The target was a DUF4176 domain-containing protein from Butyrivibrio, possibly a single domain of the full protein. Its site was made mostly of loops, with a few strand residues, and mixed charged side chains with aromatic ones.

Target sequence: MEKILPIGSVVKVKNLKKYMMIFGYLQSHGAHPDVCFDYVGVPYPEGNIDLRAHFGFQRSDIEQVVFEGYRDDDFEGIEKLFEIKDTYMKEKRKGEENQ

Starting antibody Fv: VH: QVQLQESGPGLVKPSETLSLTCTVSGGSISGGGYDWGWIRQPPGKGLEWIGSILYNGSTLYNPSLKSRVTISVDTSKNQFSLKMNSMTAADTAVYYCAREVPNNWKRDDDEPEGGFDYWGQGTLVTVSS VL: QSALTQPPSVSGAPGQRVAISCTGSSANLESGNDLHWYQQLPRTAPKLLIYGDSKRPSGVPDRFSGSQSGTSASLVITGLQPEDEADYFCQSYDLLQSADVFGTGTKVTVL

The predicted pose of the binder on its target:
Amino acid sequence: MEKILPIGSVVKVKNLKKYMMIFGYLQSHGAHPDVCFDYVGVPYPEGNIDLRAHFGFQRSDIEQVVFEGYRDDDFEGIEKLFEIKDTYMKEKRKGEENQ
Amino acid sequence: QVQLQESGPGLVKPSETLSLTCTVSGGSISGGGYDWGWIRQPPGKGLEWIGSILYNGSTLYNPSLKSRVTISVDTSKNQFSLKMNSMTAADTAVYYCAREVPNNWKRDDDEPEGGFDYWGQGTLVTVSS
Amino acid sequence: QSALTQPPSVSGAPGQRVAISCTGSSANLESGNDLHWYQQLPRTAPKLLIYGDSKRPSGVPDRFSGSQSGTSASLVITGLQPEDEADYFCQSYDLLQSADVFGTGTKVTVL
Repeated sequence: MEKILPIGSVVKVKNLKKYMMIFGYLQSHGAHPDVCFDYVGVPYPEGNIDLRAHFGFQRSDIEQVVFEGYRDDDFEGIEKLFEIKDTYMKEKRKGEENQ
Repeated sequence: QVQLQESGPGLVKPSETLSLTCTVSGGSISGGGYDWGWIRQPPGKGLEWIGSILYNGSTLYNPSLKSRVTISVDTSKNQFSLKMNSMTAADTAVYYCAREVPNNWKRDDDEPEGGFDYWGQGTLVTVSS
Repeated sequence: QSALTQPPSVSGAPGQRVAISCTGSSANLESGNDLHWYQQLPRTAPKLLIYGDSKRPSGVPDRFSGSQSGTSASLVITGLQPEDEADYFCQSYDLLQSADVFGTGTKVTVL
């Protein structure tokens, strides 16, 4: 399973012009009602200035991890949420293949 | 097809309040994740963004106009409105309403959308003493 | 004031290539929001011409192209035609002002 990055991580995201700092997880947007985005980021170094500075993206969109943020035992809860999402997607894909 | 149409007075006296309404047809103002903006253009000059009401109901305003501008939405009439206080001759312009497609929440390999994709025809507002 | 600067005018003969620059700052051209271009024919509303730096909406001919690098962007019209005579505006989002900003505008004249 791909490693889940902590908030405060700075990444280069495919097709985005600036480095993004991760500040949120597992969110959706009305323009993409069927999509749950793994990450929400804000531009580095400007940060969270307003709603138009929020960018949703997936783990697969990350081209480079420039800085990995702080991680301790409390982060296990976030990793567990992503494991649940990944297992659901794996089981859904397996069921579609057997049909 | 989405269409936007401005309505309101064409003449405003100095120091009075401008009130304009944009009526949206062929689509709903709410629920689609779109932002809704007001842009003006003085005769023979360029475009100036006045402000927008975002998909979640929050507002952004041009910092130079912020103290005298209010944008609101009435979902029951499928309309959004501009109020601008303390009008002066410098505010004489064509006023446009427009829909803005957000492009900052990407999904995998989907092509981003963006820009002001539908515009009203514009309404001239003259401020005359 | 606009934070995106364009030349006031450019001109070309039919069939020629013209380019329109749009110069800004890191806050509006490198802000993470895309740059868009609008065509405004005489006495009409602006029309979205290029979105997402370089993409064309349905119905826009491929002789219009856009690009962006650093704090500069360009709209190129190849095979210039009489109906291309219009005003052209770039537009982006300025992250520090929390504001949509339009360029100063460029009049294209077909000789």

All structures and outcomes here were computed, and none was tested experimentally. The prefixes H: and L: mark the antibody's heavy and light chains, each numbered sequentially, and unprefixed residues belong to the target.

At the start, H:Asp35, H:Glu100 and L:Asp100 formed salt bridges with Arg52, while L:Tyr93 and L:Ser98 hydrogen-bonded to Asp50. In CDR-H3, H:Asn104 bonded to the target's backbone, and H:Trp105 lay against Gln27, His29, Phe37 and Val40.

The first candidate, with serine in place of L:Gly32 and histidine in place of L:Tyr93, probably left recognition intact, per the model. The serine's backbone bonded to Lys17. The histidine kept tyrosine's hydrogen bond to Asp50 and its contact with Arg52, but lost the packing against Asp50. Neither mutation was kept.

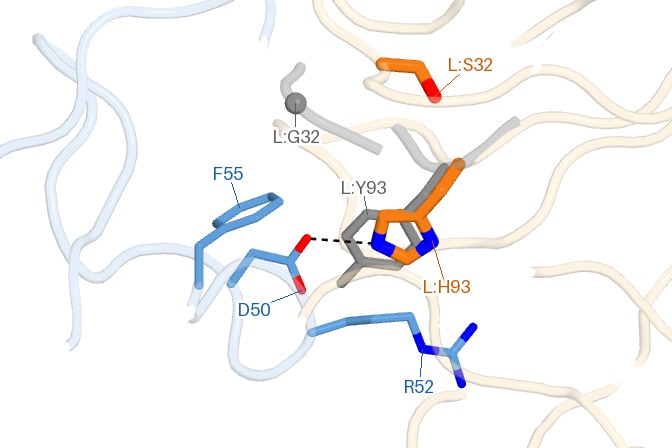
Histidine in place of L:Tyr93 and serine in place of L:Gly32, with old side chains gray, new ones orange and the target's Asp50, Arg52 and Phe55 blue. Throughout, dashed lines are the polar contacts of just the one model drawn; the description keeps to bonds found in a majority of the models.

For valine in place of both L:Gly32 and L:Leu95, the predicted verdict was neutral. L:Val32 rested against Lys18 and Phe55, which glycine had only grazed, and L:Val95 traded Ala53 for Ile49. The new nonpolar contacts brought no net benefit, so the starting design stayed.

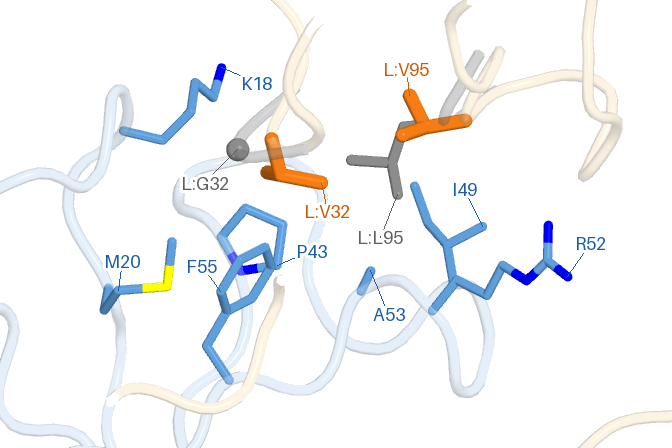
Valine in place of L:Gly32 and L:Leu95, near Lys18, Ile49, Ala53 and Phe55.

With tyrosine in place of H:Asn56 and glutamine in place of L:Tyr93, predicted affinity went down. The complex could not be modelled reliably, leaving the cause uncertain. The asparagine had only brushed Leu51, whereas L:Tyr93 had offered Asp50 and Arg52 a flat ring, which glutamine lacks.

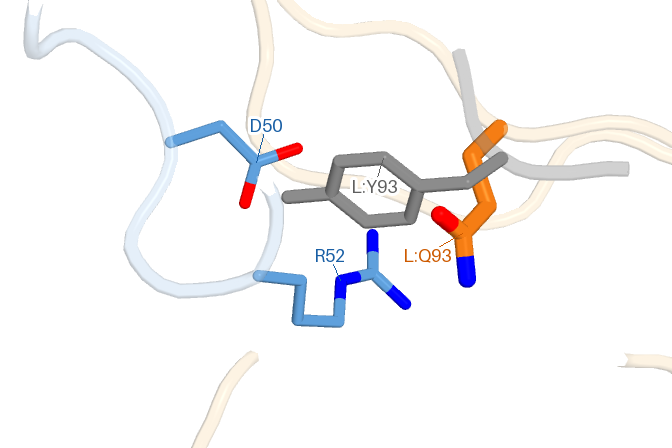
Glutamine in place of L:Tyr93, near Asp50 and Arg52.

Threonine in place of H:Asn104 and tryptophan in place of H:Arg107 were expected to leave binding unchanged. Threonine preserved the bonds to His54 and Gly56 but dropped the one to Arg52's backbone. Tryptophan still met His32 and Phe37, though not Val35. The loop apparently tolerated these losses, but the pair was not adopted.

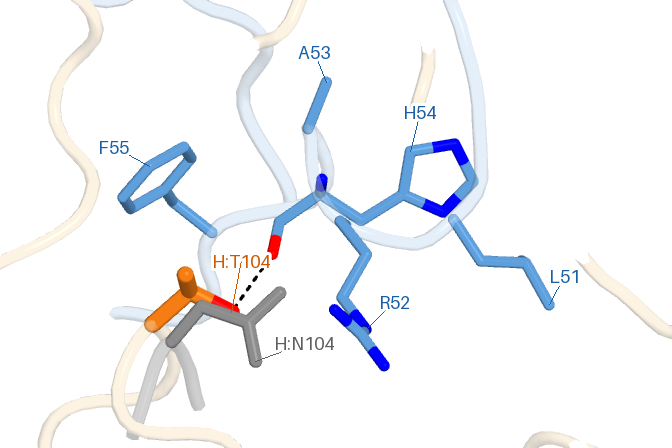
Threonine in place of H:Asn104, near Arg52, His54 and Phe55.

Serine in place of H:Asn56, together with valine in place of L:Ser98, probably impaired recognition in the model. No dependable arrangement emerged. Valine has no hydroxyl to repeat L:Ser98's hydrogen bond to Asp50, a plausible cost that could not be separated from the heavy-chain mutation.

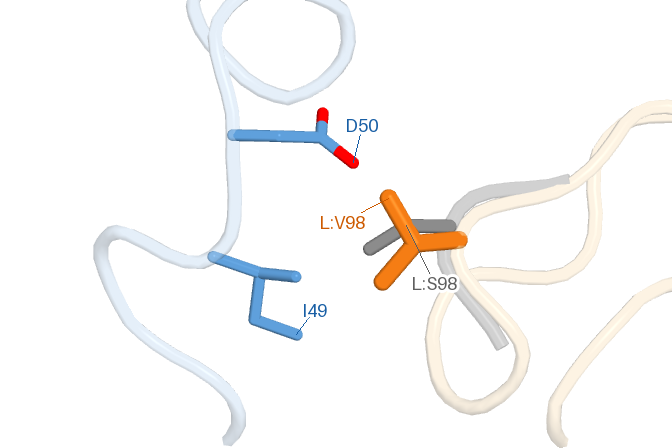
Valine in place of L:Ser98, near Ile49 and Asp50.

Threonine in place of H:Asn56 and methionine in place of L:Leu35 were judged destabilizing for the modelled complex, whose geometry was uncertain. The original residues had only skimmed Leu51 and Lys17, respectively, so contacts did not explain the decline.

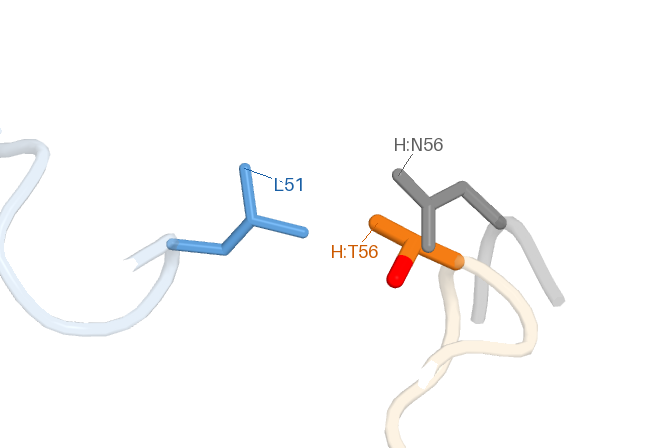
Threonine in place of H:Asn56, near Leu51.

With aspartate in place of H:Asn56 and tryptophan in place of L:Tyr93, computed affinity held steady. Aspartate, shaped much like asparagine, settled against Leu51. Tryptophan spread over Asp50, Arg52 and Ala53 without hydrogen-bonding to Asp50, so broader packing may have offset the missing bond. The starting design remained the best so far.

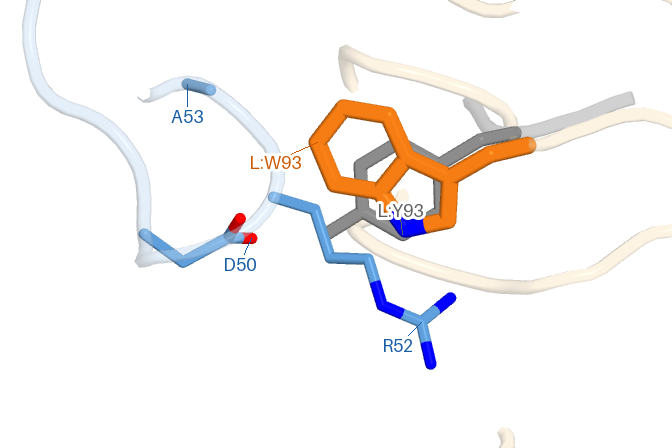
Tryptophan in place of L:Tyr93, near Asp50, Arg52 and Ala53.

Serine in place of L:Gly32 and phenylalanine in place of L:Asn33 were predicted to strengthen binding greatly. L:Asn33 had offered just a backbone bond to Lys17, while the new ring lay against Arg52, Ala53 and Phe55. The serine now touched Leu16 and Phe55 and bonded to the backbone of Lys17 and Lys18. It had brought no gain in the first candidate, suggesting that it needed the ring or that the ring did most of the work. Both mutations were carried forward.

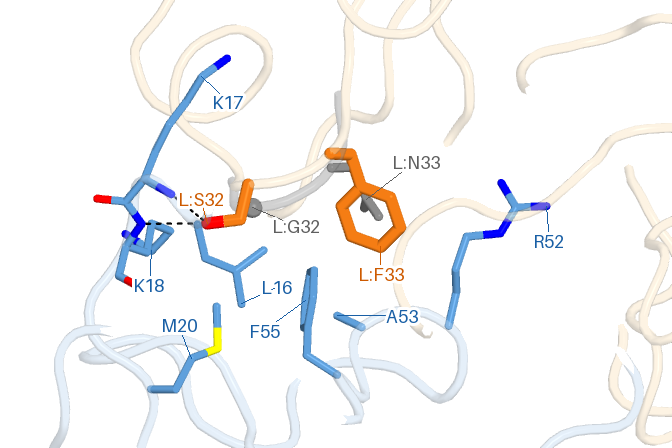
Serine in place of L:Gly32 and phenylalanine in place of L:Asn33, near Leu16, Lys17, Lys18, Arg52, Ala53 and Phe55.

Per the model, glutamate in place of H:Asp35 and aspartate in place of L:Ser98 probably impaired recognition relative to this new best design. Glutamate kept the salt bridge to Arg52. L:Asp98, however, replaced a hydrogen bond to Asp50 with a nearby negative charge, and L:Tyr93 lost its hold on Asp50 too. Repulsion seemed the likelier cause.

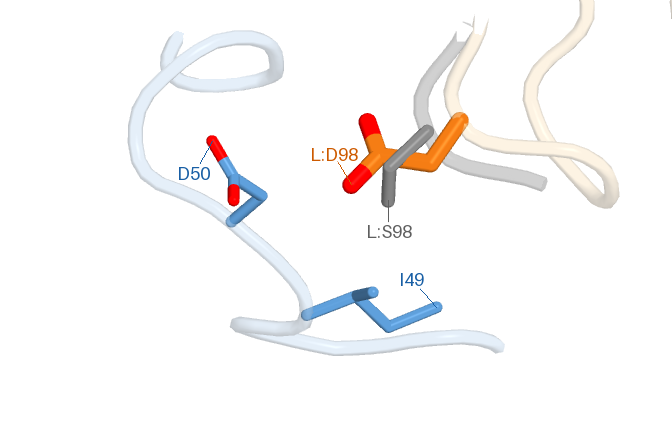
Aspartate in place of L:Ser98, near Ile49 and Asp50.

For phenylalanine in place of H:Gly32 and arginine in place of L:Tyr93, the computed verdict was strongly destabilizing. The antibody found no convincing position on the target. Arginine might have been repelled by Arg52, or phenylalanine might have lacked room where glycine had skirted Gly30 and Ala31.

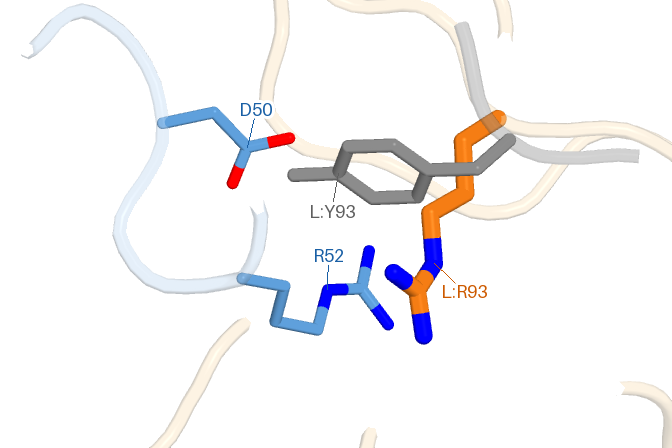
Arginine in place of L:Tyr93, near Asp50 and Arg52.

With serine in place of H:Asn104 and leucine in place of H:Trp105, predicted affinity fell sharply. Serine lost all of asparagine's hydrogen bonds to the target's backbone. Leucine reached His29, His32 and Phe37, but gave up tryptophan's hydrogen bonds and its contacts with Gln27, Val40, His54 and Gly56. The smaller pair apparently could not anchor CDR-H3.

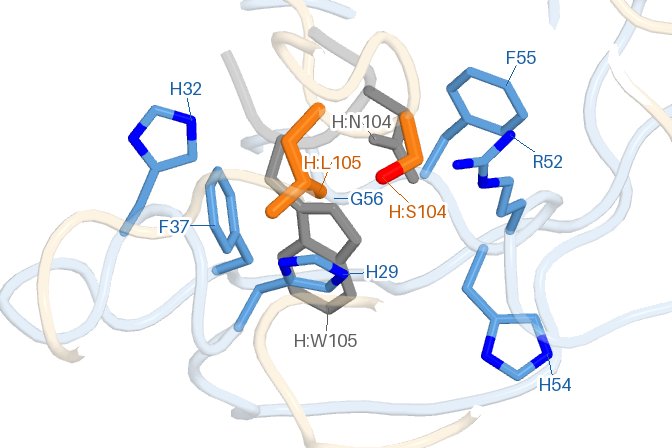
Leucine in place of H:Trp105 and serine in place of H:Asn104, near His29, His32, Phe37, His54 and Gly56.

Isoleucine in place of H:Asp108 and aspartate in place of L:Tyr93 were expected to weaken binding greatly, and the docking was unreliable. H:Asp108 had made no lasting target contact in the best design so far. Suspicion therefore leaned toward L:Asp93, which removed a ring and would have put a negative charge beside Asp50.

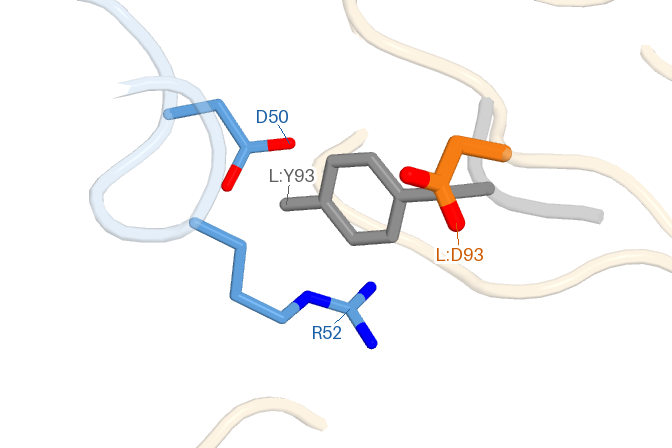
Aspartate in place of L:Tyr93, near Asp50 and Arg52.

Aspartate in place of both H:Ser52 and L:Ser32 probably left recognition intact, according to the model. H:Asp52 added a salt bridge to Arg52, and L:Asp32 kept serine's backbone bonds while pressing closer to Lys17 and Lys18. Meanwhile, L:Asp53 lost its salt bridge to Lys17. Gains and losses may have cancelled, and neither mutation was retained.

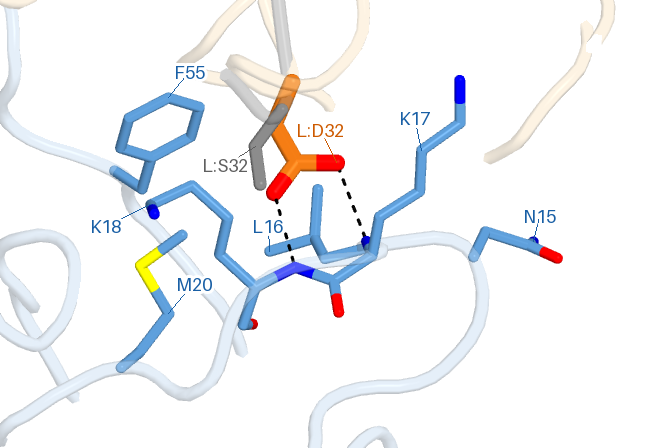
Aspartate in place of L:Ser32, near Leu16, Lys17, Lys18 and Phe55.

Threonine in place of L:Ser32 and isoleucine in place of L:Phe33 were rated strongly destabilizing in the prediction. Threonine lost serine's hydrogen bonds and only grazed Lys17. Isoleucine kept Phe55 but no longer reached Arg52 or Ala53. Both side chains branch close to the backbone, which may have spoiled the loop's fit.

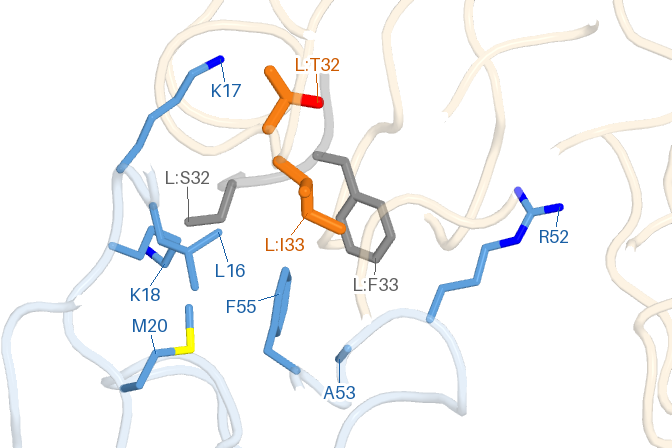
Isoleucine in place of L:Phe33 and threonine in place of L:Ser32, near Lys17, Arg52, Ala53 and Phe55.

With histidine in place of L:Tyr93 and isoleucine in place of L:Leu95, predicted affinity went up. Histidine, which can both donate and accept hydrogen bonds, bonded to Asp50 and Arg52, whereas tyrosine had bonded only to Asp50. Isoleucine stayed against Pro43 and exchanged Lys18 for Glu46. Histidine had not made the second bond in the first candidate, so its value may have depended on its neighbors. This became the best design so far.

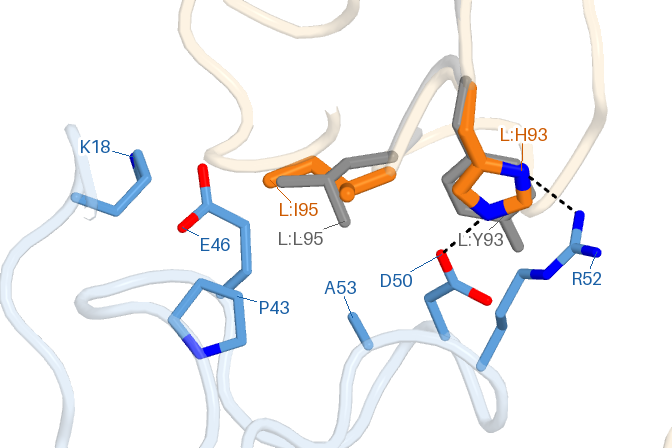
Isoleucine in place of L:Leu95 and histidine in place of L:Tyr93, near Pro43, Glu46, Asp50 and Arg52.

Threonine in place of H:Pro102 and proline in place of H:Glu111 were expected to strengthen binding further. H:Pro102 had only brushed His29, but threonine rested against Arg52. H:Pro111 made no persistent target contact, yet H:Asp110 gained a hydrogen bond to His32 and H:Arg107 met Phe37. Moving the proline may have reshaped CDR-H3 favorably, and both mutations were kept.

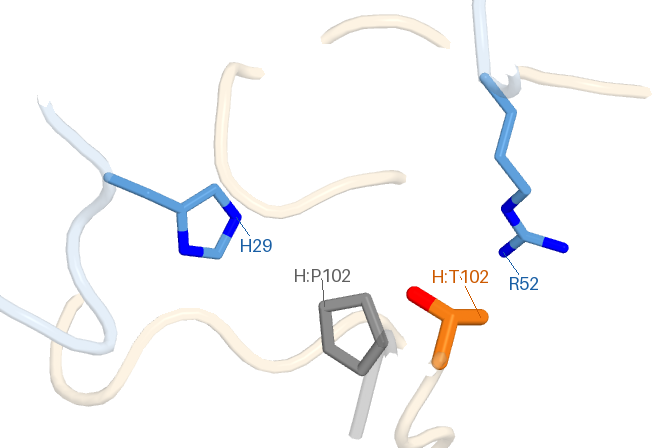
Threonine in place of H:Pro102, near His29 and Arg52.

Per the model, aspartate in place of H:Leu54 and leucine in place of H:Asn103 probably impaired recognition severely. H:Leu54 had lain against Arg52, and aspartate formed no salt bridge in exchange. H:Leu103 lost asparagine's faint touch on Leu16. H:Thr102 also left Arg52, and L:Leu29 lost a backbone bond to Lys17. Thinner packing around Arg52 was one plausible cause.

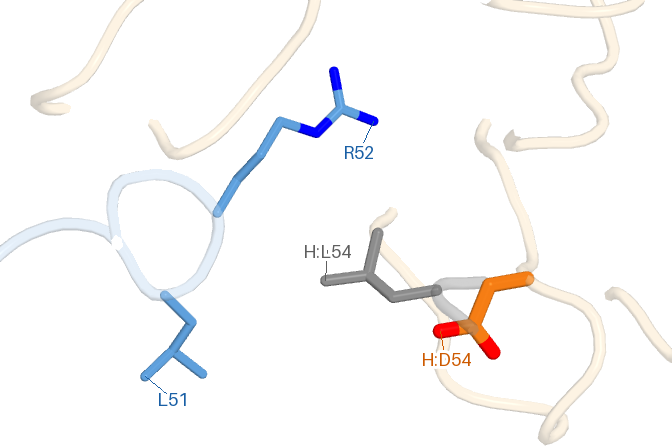
Aspartate in place of H:Leu54, near Leu51 and Arg52.

The best design overall carried L:Ser32, L:Phe33, L:His93, L:Ile95, H:Thr102 and H:Pro111. Its interface was modelled with confidence, and it was predicted to bind far better than the starting antibody.

Final sequence: VH: QVQLQESGPGLVKPSETLSLTCTVSGGSISGGGYDWGWIRQPPGKGLEWIGSILYNGSTLYNPSLKSRVTISVDTSKNQFSLKMNSMTAADTAVYYCAREVTNNWKRDDDPPEGGFDYWGQGTLVTVSS VL: QSALTQPPSVSGAPGQRVAISCTGSSANLESSFDLHWYQQLPRTAPKLLIYGDSKRPSGVPDRFSGSQSGTSASLVITGLQPEDEADYFCQSHDILQSADVFGTGTKVTVL

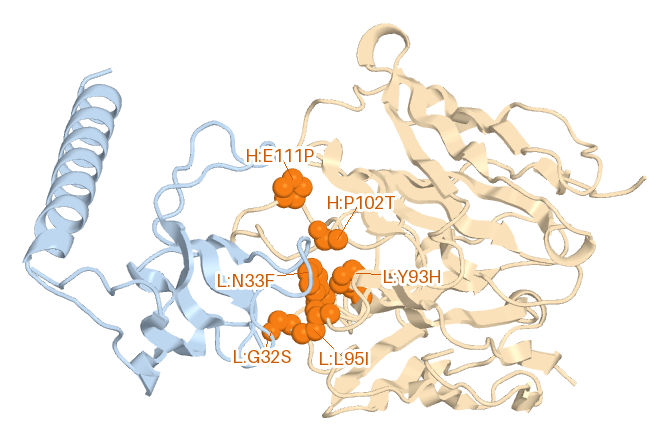
The final complex, with the target pale blue, the antibody pale orange and side chains that differ from the start as orange spheres.

Overall, the predictions favored surrounding Arg52 with both charge and packing: acids at H:35, H:100 and L:100, leucines at H:54 and H:60, and threonine at H:102. Beside Asp50, they favored serine at L:98 and a ring at L:93, with histidine accompanied by isoleucine at L:95. In CDR-L1, they favored a small hydrogen-bonding residue at L:32 next to an aromatic ring at L:33 that covered Arg52, Ala53 and Phe55. In CDR-H3, they favored a backbone-bonding asparagine or threonine at H:104, a broad tryptophan at H:105 and proline at H:111.

The predictions disfavored acids facing Asp50, ringless residues at L:93, threonine and isoleucine together at L:32 and L:33, and shrinking H:104 and H:105 together. They also argued for caution in replacing H:Leu54, or H:Asn56 with anything but aspartate. Because every candidate carried two mutations, these preferences were better supported for combinations than for single residues.